Student: The target is a DUF1652 domain-containing protein from Pseudomonas capsici, possibly just one domain of it: MFSRIELQHMLEKAFLPTLCNCSFTDEGYMTLELFGPQSLVPDMLVSDIQIAKIHNGRALAELVRETKREALLLKLEGQELPRQAG

The starting design is an 85-residue minibinder: MKIEELLEILEDELKILKENLLLTGSVIFKDYEVFIIPIDEKGKTKFMIIIESEKFPKGTYFIAKSIKEALEKTLKILNKLLKNQ

Where do they meet?

Tutor: The binder lays its strands and a loop against a mostly helical site. There the target offers nonpolar Met10, Ala14, Ala61, Val64 and Leu72, along with positively charged Lys13, Arg58, Arg65 and Lys68. All structures and outcomes here come from computation, not measurement, so real binding may differ. Each mutant is built on the best design so far, the incumbent, and compared with it.

Student: The first mutation is Thr24Val, in a binder loop where threonine rests against target Arg65. Is it a predicted improvement?

Tutor: Yes, and it becomes the incumbent. Valine keeps Arg65 and adds target Val64, while binder Ile39 picks up target Lys13. Swapping a hydroxyl for a methyl preserves the branched shape and probably suits the nonpolar Val64 better.

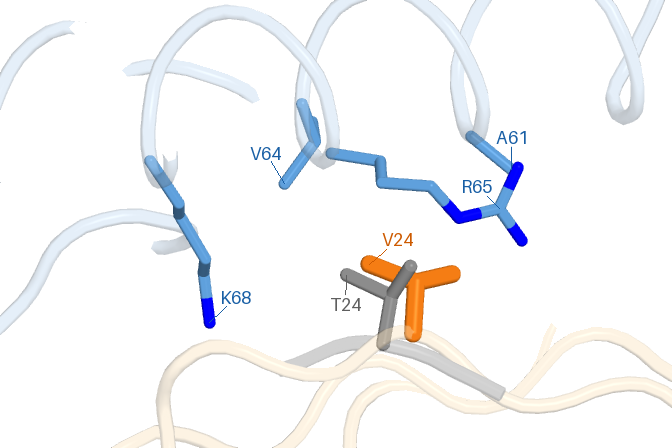
Thr24Val beside target Val64, Arg65 and Lys68, with the old side chain gray, the new one orange and target residues blue. These views use one predicted model apiece and draw its polar contacts as dashes; the text follows the consensus of the predictions, so the two can differ.

Student: Lys18Glu changes a residue in the binder's first helix that has no steady target contact. Does the modelled binder bind better?

Tutor: No, about the same. Glutamate makes no lasting contact either, which probably explains why reversing the charge matters so little.

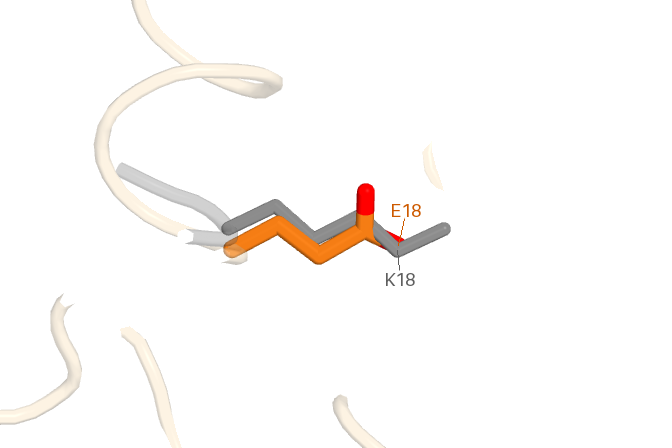
Lys18Glu, with no target residue near enough to be drawn.

Student: Glu41, on the binder's second strand, forms a salt bridge with target Lys13 and touches target Leu16. Would Glu41Tyr be expected to bind less well?

Tutor: Yes, far less well. Tyrosine only grazes Leu16, and the salt bridge is gone. The neutral ring apparently offers nothing to replace that charge pairing.

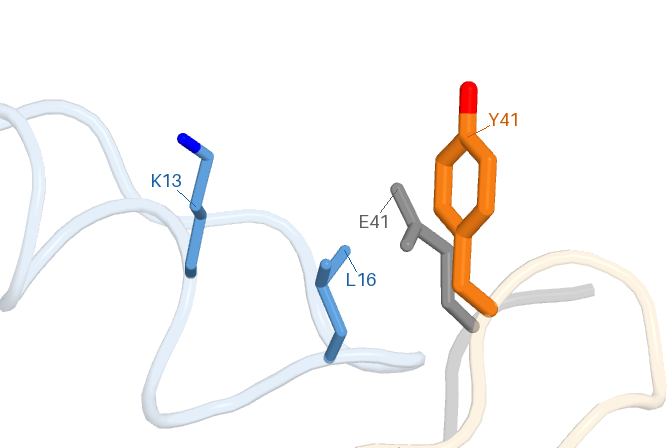
Glu41Tyr near target Lys13 and Leu16.

Student: Val24 lies against target Val64 and Arg65. Is Val24Phe a predicted improvement over the incumbent?

Tutor: No, it's a step backward. The ring touches target Ala61, Glu62 and Arg65 but leaves Val64. Binder Ile37 shifts from target Ala14 to Ala61, and binder Phe35 and Glu52 also lose contacts, suggesting that the bulk disturbs the neighboring strands' fit.

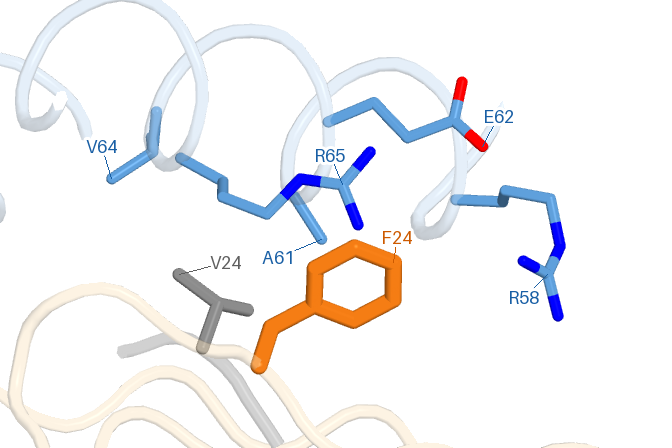
Val24Phe among target Ala61, Glu62, Val64 and Arg65.

Student: Val24Trp replaces that same valine against target Val64 and Arg65. Is binding predicted to be better?

Tutor: No, far worse. Tryptophan also trades Val64 for Ala61 and Glu62. Binder Asp40 loses its backbone hydrogen bond with target Leu16, and binder Ile50 leaves target Met10. The larger ring probably unsettles the interface well beyond its own loop.

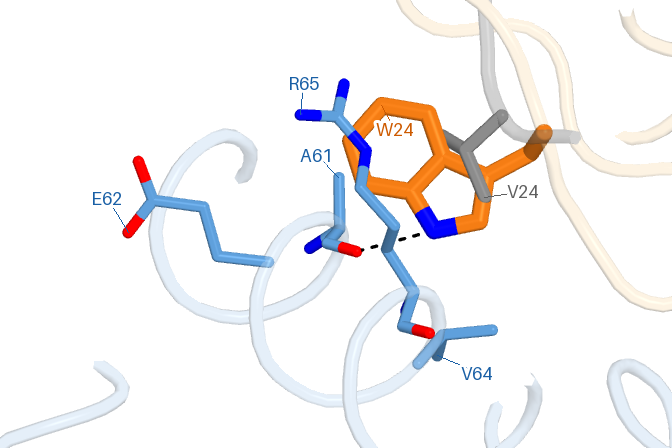
Val24Trp beside target Ala61, Glu62, Val64 and Arg65.

Student: On the binder's third strand, Glu52 touches target Asn56 and Gly57 and hydrogen bonds to the backbone of Gly57 and Arg58. Would Glu52Thr bind less well in the prediction?

Tutor: No, it would bind better, and it is the new incumbent. Threonine keeps only the Gly57 contact, and binder Phe35 lets go of that glycine, but binder Pro57 gains a backbone-to-backbone hydrogen bond with it. A shorter side chain may let the two backbones approach each other.

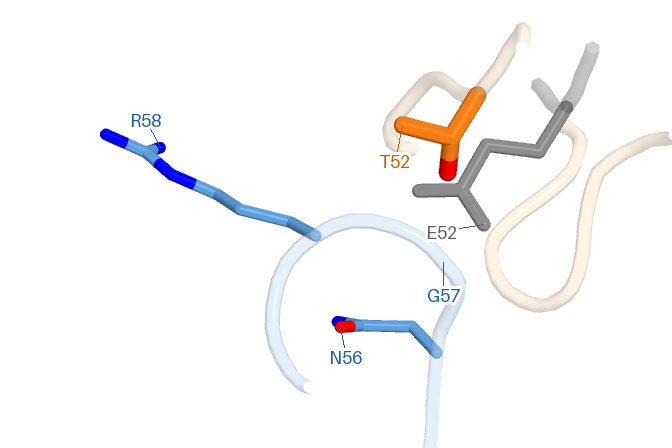
Glu52Thr beside target Asn56, Gly57 and Arg58.

Student: Ile63, on the binder's fourth strand, leans on target Lys13. Is Ile63Tyr a computed improvement?

Tutor: No, it's on par, so isoleucine stays. Tyrosine also leans on Lys13, and binder Ile39 gains target Leu16. Either side chain can presumably cover the lysine's hydrocarbon stem.

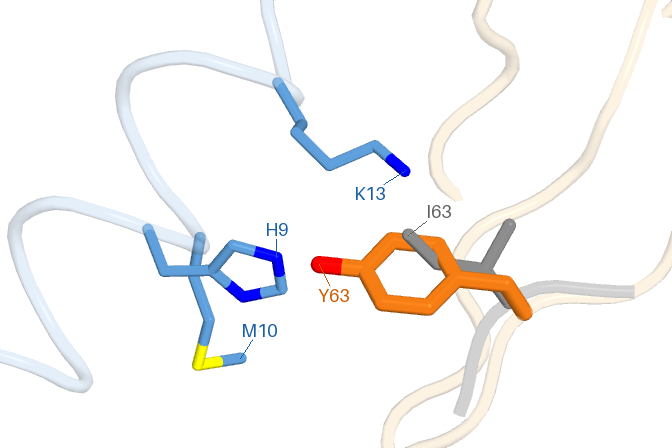
Ile63Tyr near target His9, Met10 and Lys13.

Student: Next come Ile37Thr and Lys58Glu together. Ile37, on the binder's second strand, sits against target Ala14 and Val64. Lys58, in a binder loop, touches target Met1 and Phe2 and forms a salt bridge with target Glu6. Is binding expected to be better?

Tutor: No, far worse. Thr37 gives up its nonpolar contacts for a hydrogen bond to target Lys68. Glu58 trades the lysine's contacts for a backbone hydrogen bond with target Gly57. Binder Glu33 also switches partners from target Arg58 to Arg65, and binder Val24 leaves Val64. Lost packing and a like charge near Glu6 could both hurt, but this pair cannot separate them.

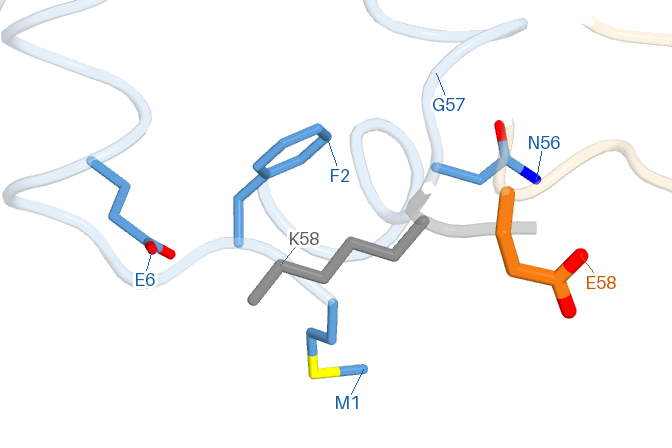
Lys58Glu near target Met1, Phe2, Glu6 and Gly57.

Student: Ile37Leu with Glu41Tyr changes the isoleucine on target Ala14 and Val64 and the glutamate on target Lys13 and Leu16. Would predicted binding be weaker?

Tutor: Yes, much weaker. Leucine holds Val64 but misses Ala14, and tyrosine again loses the salt bridge and hardly reaches Leu16. Glu41Tyr alone was already very costly, so leucine's share is unclear.

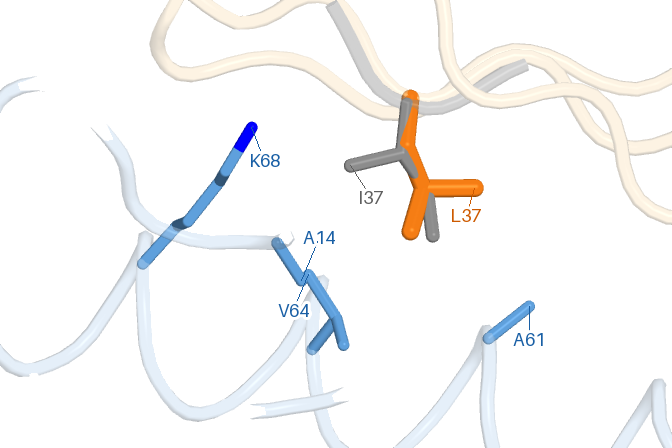
Ile37Leu among target Ala14, Ala61, Val64 and Lys68.

Student: Binder Leu22, in a loop, touches target Leu72, and Phe35, on the second strand, covers target Arg58 and Ala61. Is Leu22Phe with Phe35Leu a predicted improvement?

Tutor: No, it's on par, and neither is kept. Phe22 stays on Leu72, Leu35 retains only Ala61, and binder Ile50 loses target Gly57. Both positions may tolerate other nonpolar shapes, or the effects may cancel.

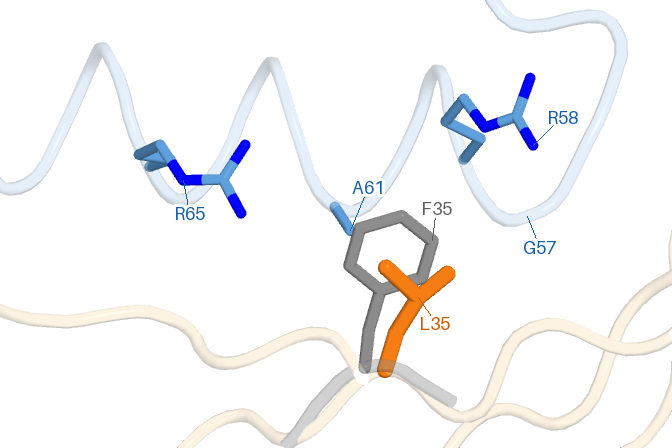
Phe35Leu beside target Gly57, Arg58, Ala61 and Arg65.

Student: In the incumbent, Val24 nestles against target Val64, Arg65 and Lys68, with a backbone hydrogen bond to Arg65. Does Val24Asp bind better in the model?

Tutor: No, far worse. Aspartate merely touches Arg65, without the hydrogen bond. The nearby positive charges look inviting, but this spot seems to need nonpolar packing, and a carboxylate is costly to strip of water.

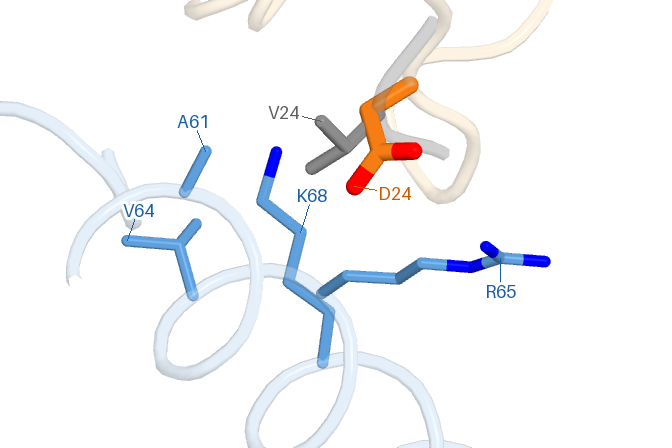
Val24Asp near target Val64, Arg65 and Lys68.

Student: Asp40, on the binder's second strand, touches target Pro17 and makes a backbone-to-backbone hydrogen bond with target Leu16. Would Asp40Ser be expected to bind less well?

Tutor: No, about as well, and the incumbent stands. Serine keeps both interactions. A bond between backbones needs no particular side chain, which likely explains the tolerance.

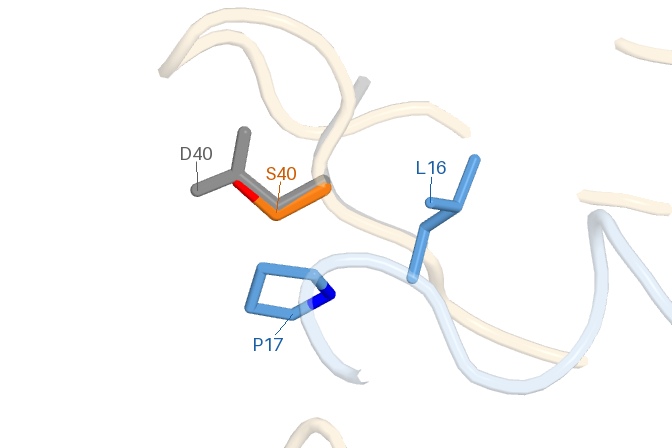
Asp40Ser beside target Leu16 and Pro17.

Student: Is Ile37Glu, replacing the isoleucine on target Ala14 and Val64, a predicted improvement?

Tutor: No, it's a large step backward. Glutamate keeps Val64 but loses Ala14, and binder Val24 loses its hydrogen bond to target Arg65. A charge probably sits poorly on this nonpolar patch.

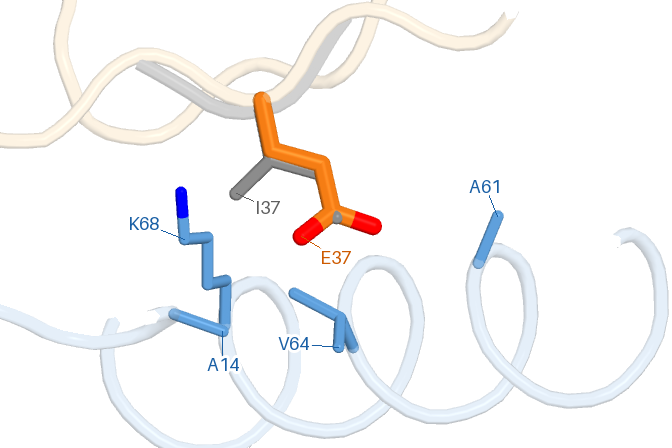
Ile37Glu among target Ala14, Val64 and Lys68.

Student: Val24Asp with Thr52Tyr replaces the valine on target Val64, Arg65 and Lys68 and the threonine on target Gly57. Is modelled binding better?

Tutor: No, far worse. Asp24 now forms a salt bridge with Lys68 but leaves Val64 and Arg65, while binder Pro38 loses its backbone hydrogen bond to that lysine and Leu22 leaves target Leu72. Tyr52 touches target Asn56 and Arg58 instead of Gly57. Val24Asp was very costly alone, so this says little about tyrosine.

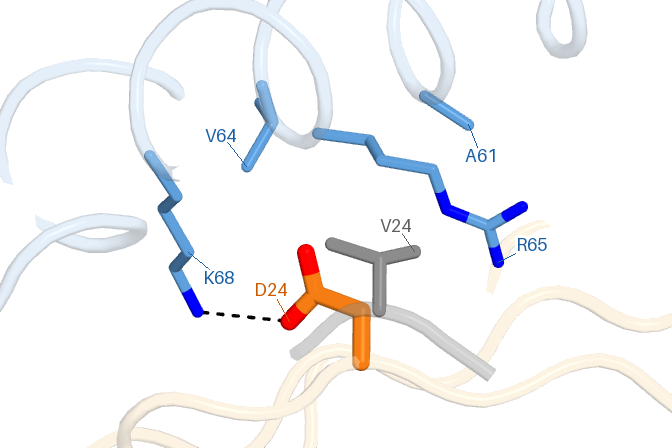
Val24Asp beside target Ala61, Val64, Arg65 and Lys68.

Student: Val24Phe returns, now with Thr52 in place and the valine touching target Val64, Arg65 and Lys68. Would it bind less well in the prediction?

Tutor: Yes, less well. The ring touches Ala61, Val64 and Arg65 but loses Lys68 and the backbone hydrogen bond to Arg65, and binder Lys58 leaves target Met1. Even with Val64 retained, phenylalanine seems too bulky here.

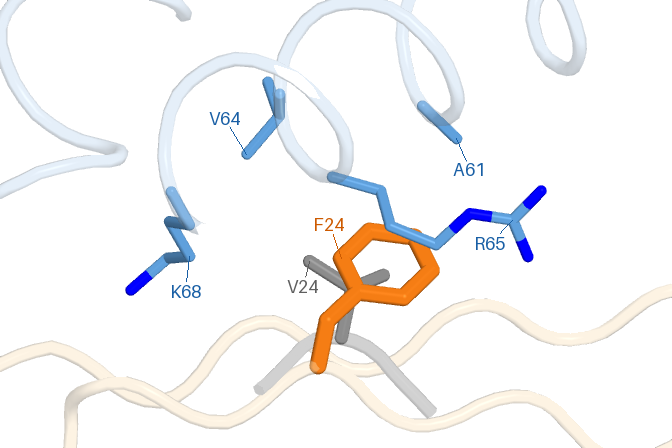
Val24Phe among target Ala61, Val64, Arg65 and Lys68.

Student: Ile37Met changes the isoleucine spanning target Ala14 and Val64. Is that a computed improvement?

Tutor: No, it's a step backward, although binder Ile50 gains target Leu60. Methionine reaches Val64 but, like every replacement here, misses Ala14. Being nonpolar is apparently not enough, and isoleucine's branch near the backbone may be what lets it touch both.

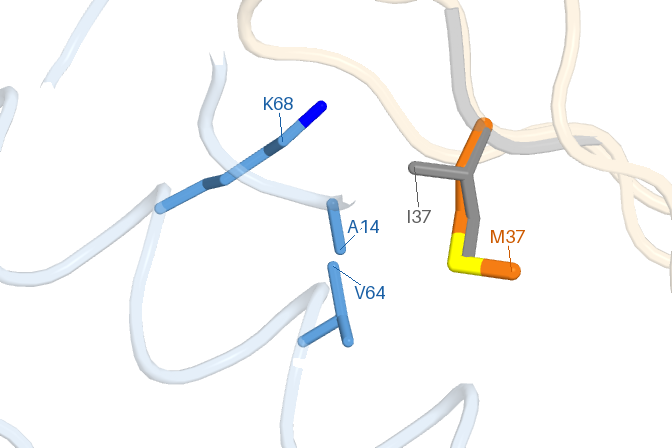
Ile37Met near target Ala14, Val64 and Lys68.

Student: Leu22Tyr with Asp40Val changes the leucine on target Leu72 and the aspartate beside target Leu16 and Pro17. Is binding predicted to be better?

Tutor: Yes, better, so both enter the incumbent. Tyr22 stays on Leu72, Val40 keeps Pro17 and the backbone bond with Leu16, and binder Lys58 loses target Met1. Those contacts don't explain the gain. Valine's preference for strands or tyrosine's broader surface might help, but neither mutation appears alone.

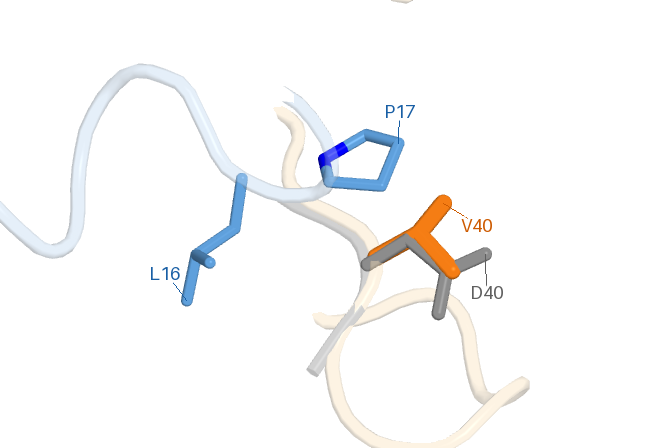
Asp40Val beside target Leu16 and Pro17.

Student: Glu33, on the binder's second strand, lies against target Arg58 and forms a salt bridge with it. Would Glu33Asp be expected to bind less well?

Tutor: No, about as well, and glutamate stays. The shorter aspartate loses the packing but keeps the salt bridge, suggesting that charge matters more than length.

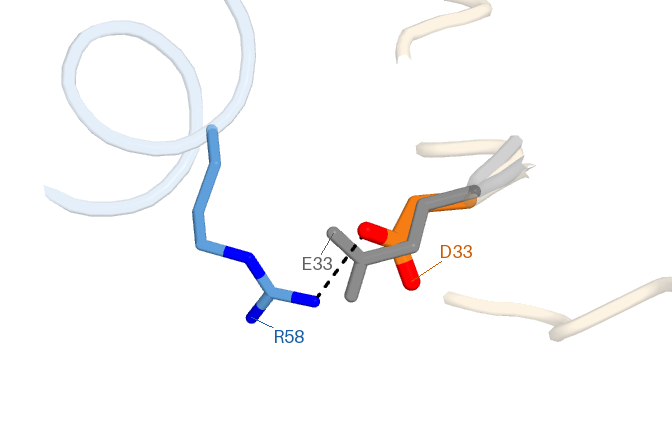
Glu33Asp beside target Arg58.

Student: Which design is best overall?

Tutor: The one carrying Leu22Tyr, Thr24Val, Asp40Val and Glu52Thr. It is predicted to bind far better than the start, with a confidently modelled interface: MKIEELLEILEDELKILKENLYLVGSVIFKDYEVFIIPIVEKGKTKFMIIITSEKFPKGTYFIAKSIKEALEKTLKILNKLLKNQ

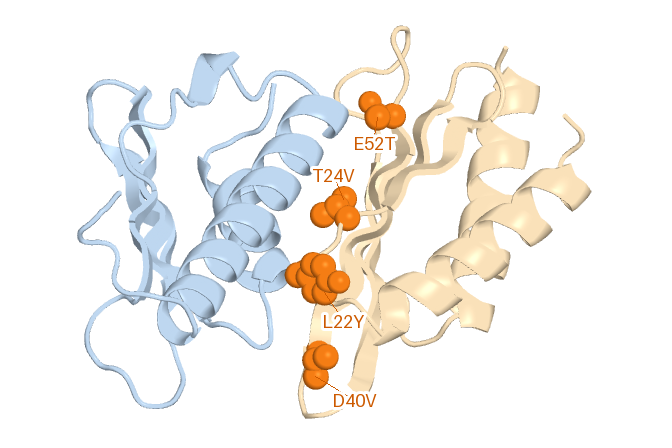
The final complex, with the target pale blue, the binder pale orange and side chains that differ from the start as orange spheres.

Student: So what does this target want from a binder?

Tutor: The predictions favor closely fitted nonpolar side chains around target Val64: a compact valine at binder position 24, and an isoleucine at 37 that also reaches target Ala14. They favor glutamate at 41 to pair with target Lys13, and threonine over glutamate at 52, where the backbones meet at target Gly57. Either acid serves at 33 against target Arg58, and either isoleucine or tyrosine at 63. Tyr22 and Val40 are favored as a pair.

The final model also keeps binder Phe35 on target Arg58 and Ala61, binder Lys58 paired with target Glu6, and binder Met48, Ile50 and Tyr61 on target Met10, though no single mutation tests these. Backbone hydrogen bonds to target Leu16, Gly57, Arg65 and Lys68 complete the fit.

The predictions disfavor large rings at 24, methionine at 37, tyrosine at 41, and acids at 24 or 37, however positive the surrounding target surface looks.